Researcher: The target is an anti-sigma-factor antagonist from Kosmotoga, possibly a single domain of it: MIKELVIDQDRFTASSCSELLSTIEKLTDFDILALNMKNVQLIDSSGVATLLILRRKLEFKGKRLVILSPTPNVKRVFMIMGINKVLEIVDNLSEVSDNREKK

The starting design is a 73-residue minibinder: PSLPDAILEDAQIVMDAMRPNIVLLKAMTKAARKAGDPDEAASLKQMGKDLKVALPNFRNFILREKGIMRANQ

The two are predicted to dock like this:
Amino acid sequence: MIKELVIDQDRFTASSCSELLSTIEKLTDFDILALNMKNVQLIDSSGVATLLILRRKLEFKGKRLVILSPTPNVKRVFMIMGINKVLEIVDNLSEVSDNREKK
Amino acid sequence: PSLPDAILEDAQIVMDAMRPNIVLLKAMTKAARKAGDPDEAASLKQMGKDLKVALPNFRNFILREKGIMRANQ
Repeated sequence: MIKELVIDQDRFTASSCSELLSTIEKLTDFDILALNMKNVQLIDSSGVATLLILRRKLEFKGKRLVILSPTPNVKRVFMIMGINKVLEIVDNLSEVSDNREKK
Repeated sequence: PSLPDAILEDAQIVMDAMRPNIVLLKAMTKAARKAGDPDEAASLKQMGKDLKVALPNFRNFILREKGIMRANQ
């Protein structure tokens, strides 16, 4: 089951990260969290680090993090920081495979 | 591995990618100047400056998280 969460802020920085982590820890009944970043125009290194922390927190609960629809500016940050090596990034949900499709 | 160790593992992968990208952006800036494209050179130079600031900030954030996790053990 995929749960989509839209980040409704144009900046994803350290000040927005603790609220996001708290919100996500309360979510249940999903296998994949799709974090929709279509509205995010700016991310800094604290924001990137928060996404890494979130991925592993979810993984330790048997869940996956997917970054959905990042803007061109955010994609550029992801590429030059090399975040694509550790985060799953897609432009639309049709790109996400689940365990049923892989089995 | 523990959760703090797994986070540090991922952080190390990212930092290992950032360092050669800083070098690459410097080389690309020089190439854009040689090609007579000053707008591209300025854009690439700014990306290199941003990444140079991002690397130590990212590392310090991760080290702070590691210290917090160890203090809780």

How does it sit?

Modeller: All structures and outcomes here are computed, not measured in experiments. The binder lays two helices across a mostly helical patch. On the first, Leu3, Ala6 and Ile7 cover the target's Ile53, Arg56, Lys57 and Phe60, while Asp10 forms salt bridges with the target's Arg55 and Arg56. Further along, the binder's Asn21 hydrogen-bonds to the backbone of target Ile80. The second helix brings Leu51, Phe58, Phe61 and Ile62 against a hydrophobic surface that includes the target's Ala49, Leu52, Ile53, Ile80 and Met81.

Researcher: The first candidate swaps the binder's Ile7 to Ala and Leu51 to Phe. Ile7 lies against the target's Ile53 and Arg56, and Leu51 against its Ile80 and Met81. What happens?

Modeller: Predicted affinity decreases sharply, and the binder has no reliable placement. Alanine may leave a gap, or phenylalanine may crowd its neighbours, but the effects cannot be separated.

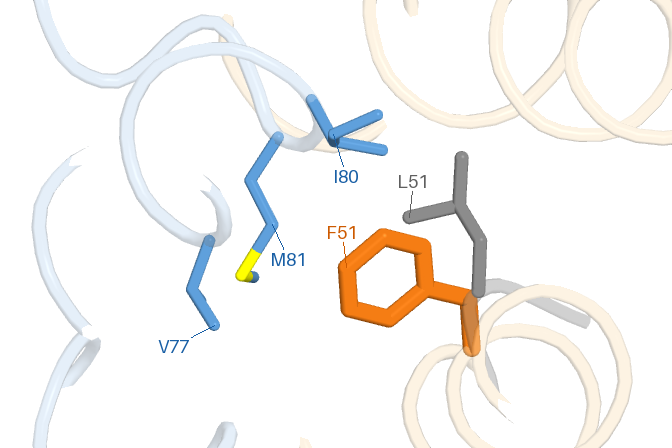
Leu51 to Phe near the target's Val77, Ile80 and Met81, with the old side chain gray, the new one orange and target residues blue. These views use one predicted model apiece and draw its polar contacts as dashes; the description keeps to bonds found in a majority of the models.

Researcher: What about Ser2 to Tyr with Asp10 to Trp? Ser2 grazes the target's Phe60, and Asp10 has those salt bridges and also rests on target Val86.

Modeller: The pair is predicted to weaken binding greatly, again leaving the pose uncertain. Replacing a carboxylate with a bulky neutral ring beside two arginines is the likelier cause, though Tyr2 may contribute.

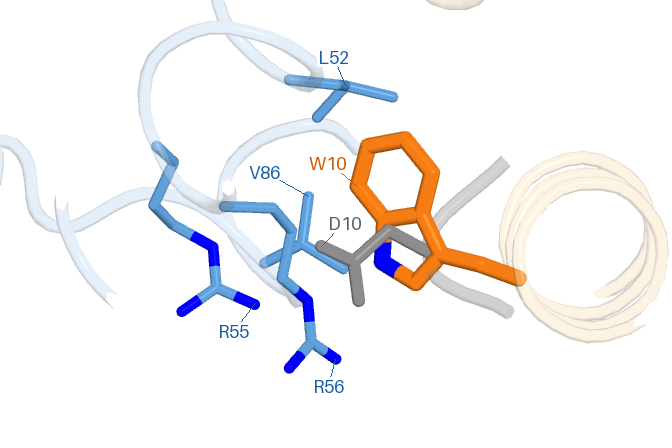
Asp10 to Trp, laid onto the earlier design's pose, with the target's Leu52, Arg55, Arg56 and Val86.

Researcher: Next come Ala6 to Tyr and Glu65 to Phe. Ala6 touches the target's Arg56 and Phe60, and Glu65 its Ile53.

Modeller: This candidate is predicted to bind more weakly. Both rings touch the same target residues as the side chains they replace, so the extra bulk finds no new partners. Which swap does the harm is unclear.

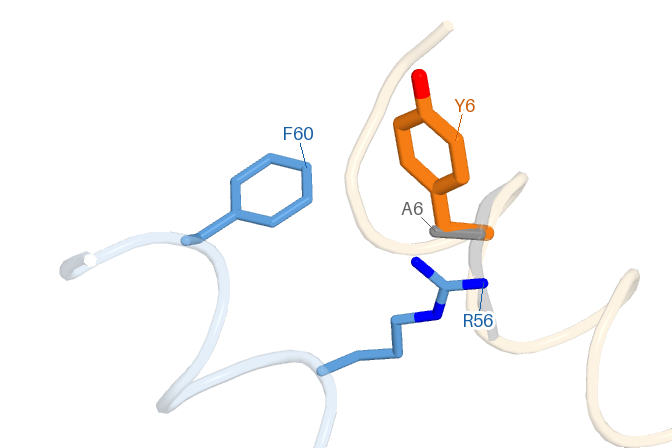
Ala6 to Tyr beside the target's Arg56 and Phe60.

Researcher: And Ala11 to Leu, where the alanine just brushes the target's Leu52?

Modeller: That is predicted to diminish binding. Leu11 reaches target Ala49, and small gains appear elsewhere, including a hydrogen bond from the binder's Ala6 backbone to target Arg56. However, the binder's Phe61 and Glu65 both lose target Ile53. The larger side chain probably nudges the second helix aside.

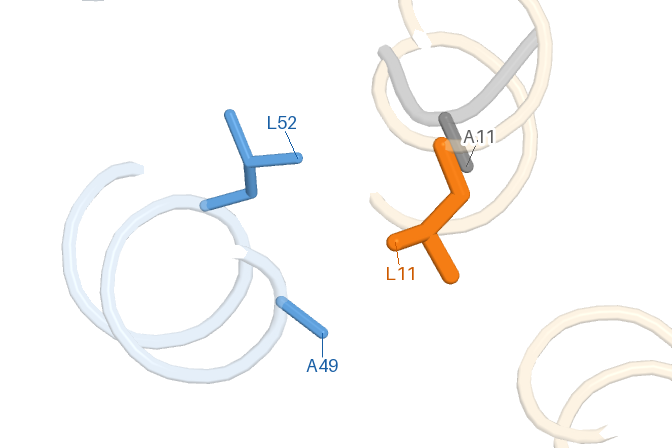
Ala11 to Leu near the target's Ala49 and Leu52.

Researcher: How does Leu8 to Glu fare? That leucine has no consistent contact with the target.

Modeller: Predicted affinity increases, making this the best design so far. Glu8 stays off the target too, but the binder's Asp10 gains target Leu52 and its Met47 gains Ile80, while its Val14 loses Met81. The effect seems indirect. Glutamate may suit an exposed position, or complement the positively charged target surface from a distance.

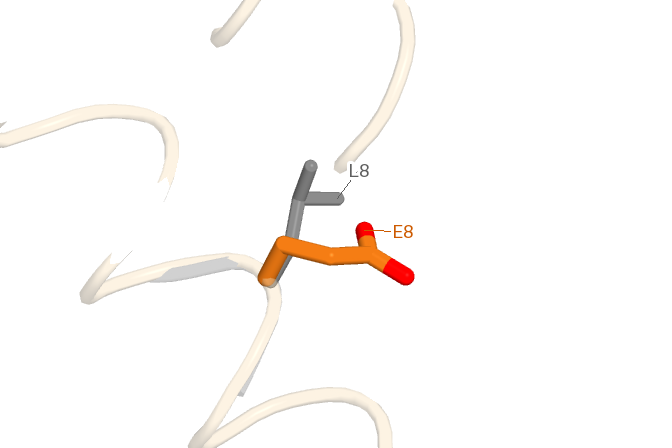
Leu8 to Glu, with no target residue close enough to draw.

Researcher: With Glu8 kept, what does Asn57 to Arg do? The asparagine only skims the target's Ser45.

Modeller: Predicted binding is essentially unchanged, so Asn57 stays. Arginine skims the same serine, and its length and charge apparently find no use.

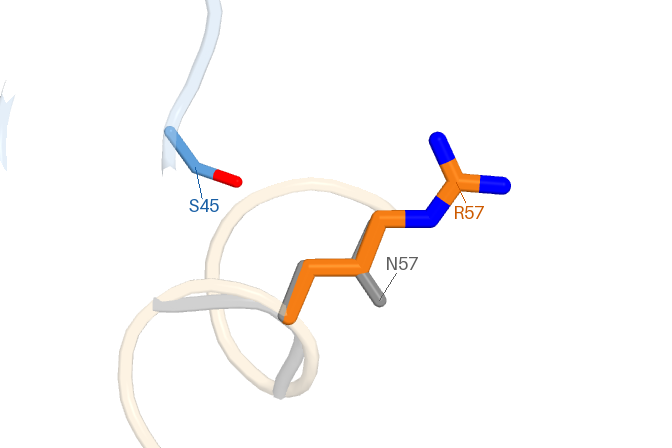
Asn57 to Arg near the target's Ser45.

Researcher: Then there is Pro20 to Ser, in the binder's first helix and clear of the target.

Modeller: This swap is predicted to strengthen binding and joins Glu8 in the best design so far. Ser20 makes no regular contact, yet the binder's Val14 now meets target Val86 and its Phe61 meets target Ala14. Proline lacks the backbone hydrogen that helices use for hydrogen bonding, so removing it may let the helix settle better.

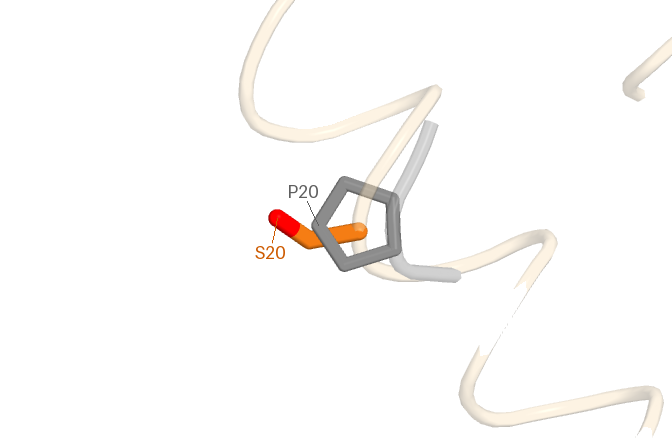
Pro20 to Ser, with no target residue within drawing range.

Researcher: Suppose that design takes Asn57 to Arg, by the target's Ser45, along with Glu65 to Asn, where the glutamate leans on target Ile53.

Modeller: Predicted affinity decreases. Arg57 remains marginal, and Asn65 hardly reaches Ile53, although the binder's Met69 picks up target Ile53 and Lys57. Since Arg57 made little difference earlier, the shorter side chain at 65 is the likelier cause.

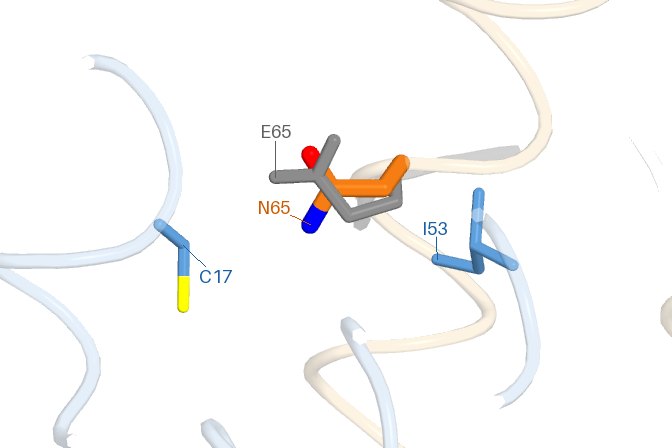
Glu65 to Asn with the target's Cys17 and Ile53.

Researcher: And Asn57 to Arg alone, still by target Ser45, in the design carrying Glu8 and Ser20?

Modeller: It leaves predicted affinity about where it was and is not kept. The touch on Ser45 stays faint. That supports attributing the previous loss to Asn65.

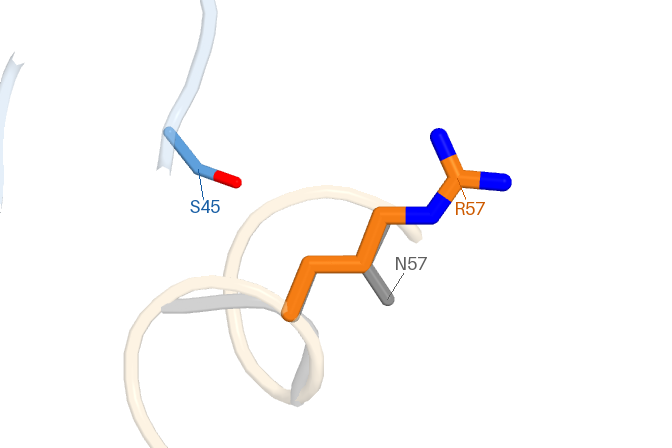
Asn57 to Arg beside the target's Ser45.

Researcher: What about Ile62 to Tyr? In the best design so far, the isoleucine sits against the target's Ala49 and Ile53.

Modeller: The candidate is predicted to bind far more weakly. Tyr62 holds neither contact. The binder's Asp10 also loses target Leu52, and its Val14 trades target Ile83 and Val86 for Met81. The ring is probably too large for this spot and shifts the whole binder.

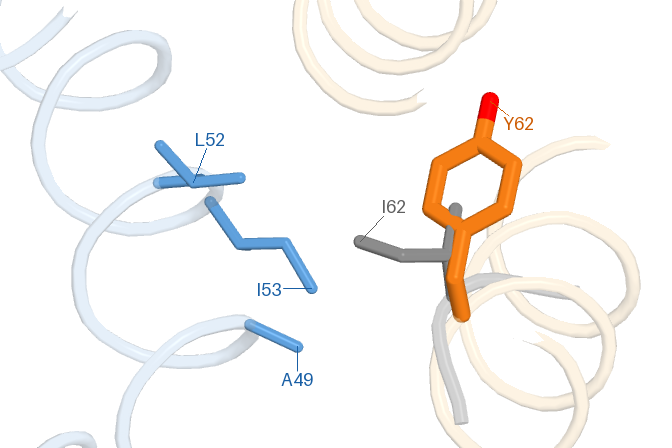
Ile62 to Tyr with the target's Ala49, Leu52 and Ile53.

Researcher: Another candidate pairs Asn57 to Arg with Lys66 to Thr. Asn57 brushes target Ser45, and Lys66 has no lasting partner on the target.

Modeller: Together they are predicted to boost binding, and both enter the best design so far. Neither forms a firm contact. The binder's Phe58 gains target Val48, while its Phe61 loses target Ala14 and Cys17. Arg57 alone was neutral, which points to Thr66 or the combination. The contacts do not explain the gain, though dropping a lysine might ease repulsion from the target's basic residues.

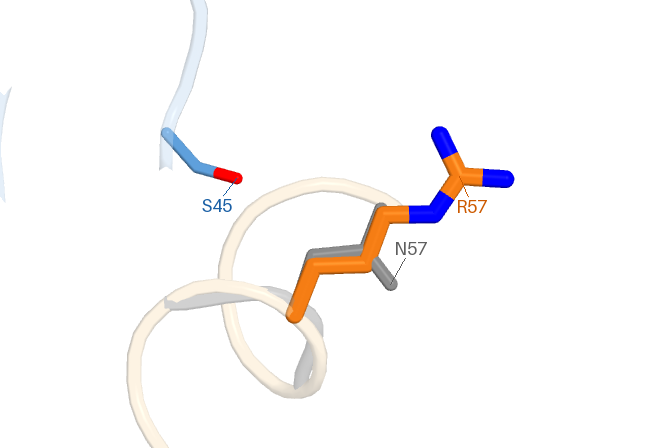
Asn57 to Arg and the nearby target residue Ser45.

Researcher: From there, what does Ala35 to Asn do, at a first-helix position away from the target?

Modeller: There is no appreciable change in predicted binding, and Ala35 stays. Asparagine does not engage the target either.

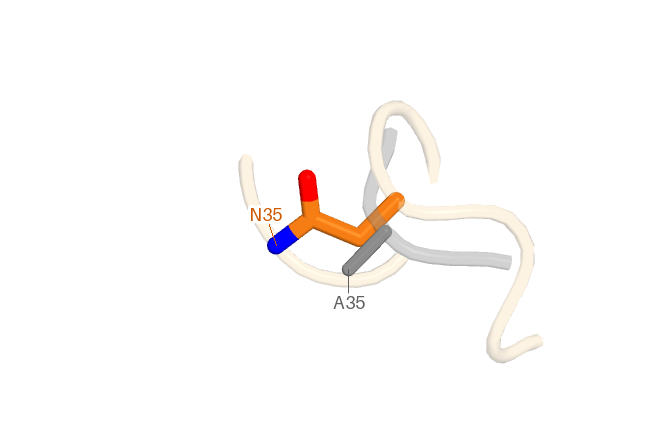
Ala35 to Asn, with no target residue near enough to show.

Researcher: And Asp10 to Asn? The aspartate nestles against the target's Leu52, Arg56 and Val86 and forms salt bridges with its Arg55 and Arg56.

Modeller: This is predicted to weaken binding. Asn10 keeps Leu52 and Val86, but the salt bridges become hydrogen bonds, and the binder's Phe58 loses target Leu52. The two side chains are nearly the same shape, so the negative charge probably matters.

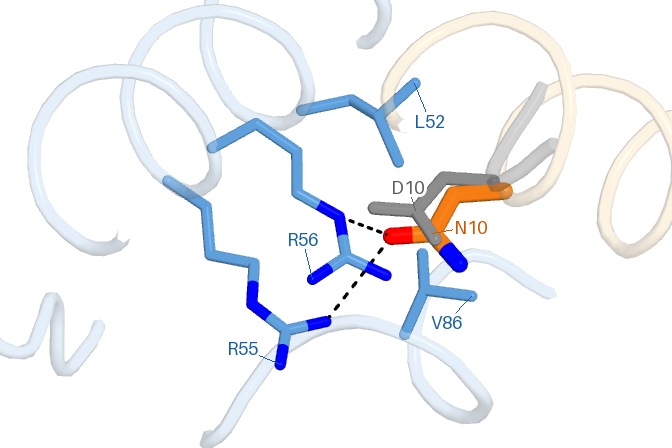
Asp10 to Asn among the target's Leu52, Arg55, Arg56 and Val86.

Researcher: How about Leu3 to Lys? The leucine lies across the target's Arg56, Lys57 and Phe60.

Modeller: Predicted affinity decreases steeply. Lys3 keeps none of those contacts. Despite some gains elsewhere, the binder's Ala6 loses target Phe60, its Asp10 fits less closely against Arg56, and its Ile62 loses Ile53. Leucine can cover an aromatic ring and the nonpolar stems of basic side chains, whereas lysine is probably repelled by their charges.

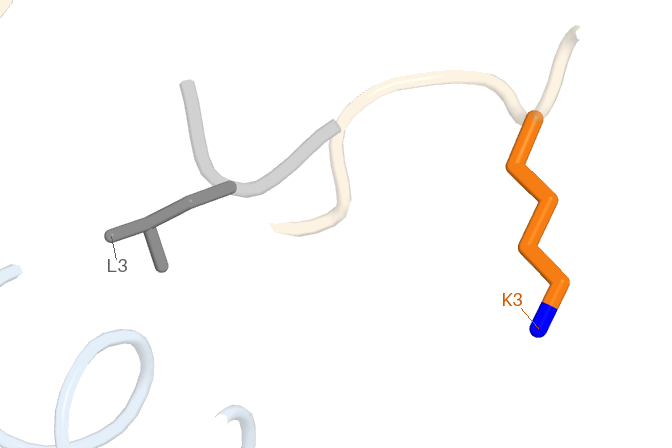
Leu3 to Lys, with the old binder laid onto the new pose and no target residue close enough to draw.

Researcher: Consider Ser20 to Pro with Arg57 to Gly. Ser20 is off the target, and Arg57 grazes its Ser45.

Modeller: That combination is predicted to diminish binding. Pro20 makes no contact and Gly57 stays marginal, so the interface offers no explanation. Both residues tend to destabilize helices, and restoring proline undoes an earlier gain, but their shares are unknown.

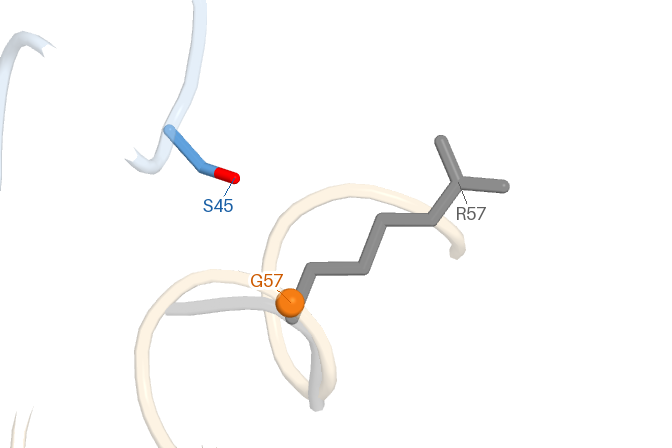
Arg57 to Gly near the target's Ser45.

Researcher: And Ile62 to Arg, at the position touching the target's Ala49 and Ile53?

Modeller: A large decrease in affinity is predicted. Arg62 loses both contacts, and the binder's Asp10 loses target Leu52, as with tyrosine. Both replacements are longer and more polar than isoleucine, suggesting this spot needs a compact hydrophobic side chain.

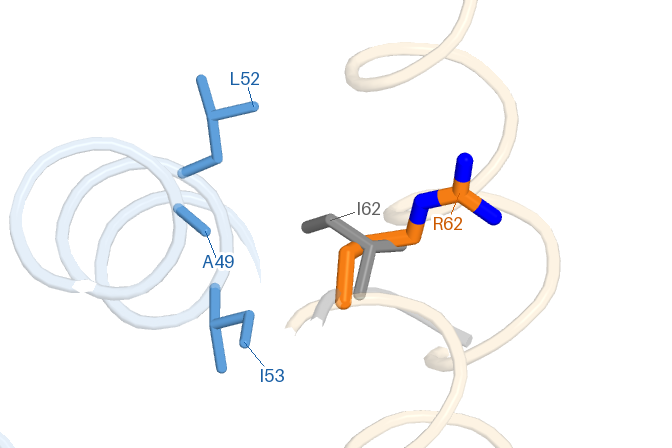
Ile62 to Arg with the target's Ala49, Leu52 and Ile53.

Researcher: Which design is best overall?

Modeller: The one carrying Leu8 to Glu, Pro20 to Ser, Asn57 to Arg and Lys66 to Thr. It is predicted to bind much more tightly than the start, with a confidently modelled interface. Its sequence is: PSLPDAIEEDAQIVMDAMRSNIVLLKAMTKAARKAGDPDEAASLKQMGKDLKVALPRFRNFILRETGIMRANQ

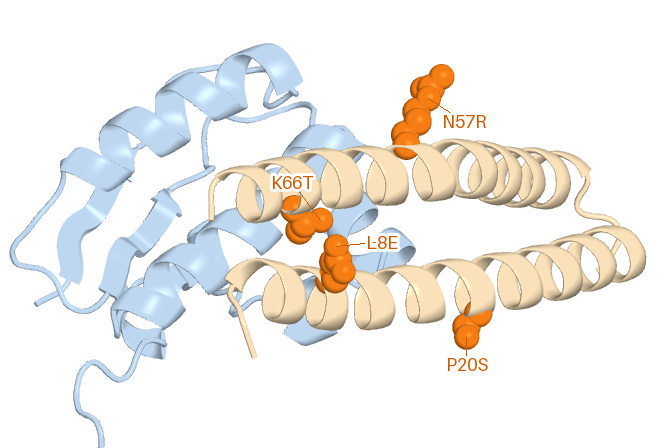
The final complex, with the target pale blue, the binder pale orange and side chains that differ from the start as orange spheres.

Researcher: So what does this target want from a binder?

Modeller: The predictions favor a negative charge at binder position 10, facing the target's Arg55 and Arg56, leucine at 3 against target Phe60, and a compact hydrophobic residue at 62 against target Ala49 and Ile53. Position 11 seems best kept small, and 65 long enough to reach Ile53. The binder's Ile7, Ile13, Val14, Met18, Leu51, Phe58 and Phe61 supply further nonpolar contact, and Asn21 a hydrogen bond, though none was tested alone.

The predictions disfavor extra bulk within the interface, positive charge at binder positions 3 and 62, and proline at 20. The predicted gains come from residues with little or no direct contact, so they favor preserving the contacting side chains and refining the helices around them.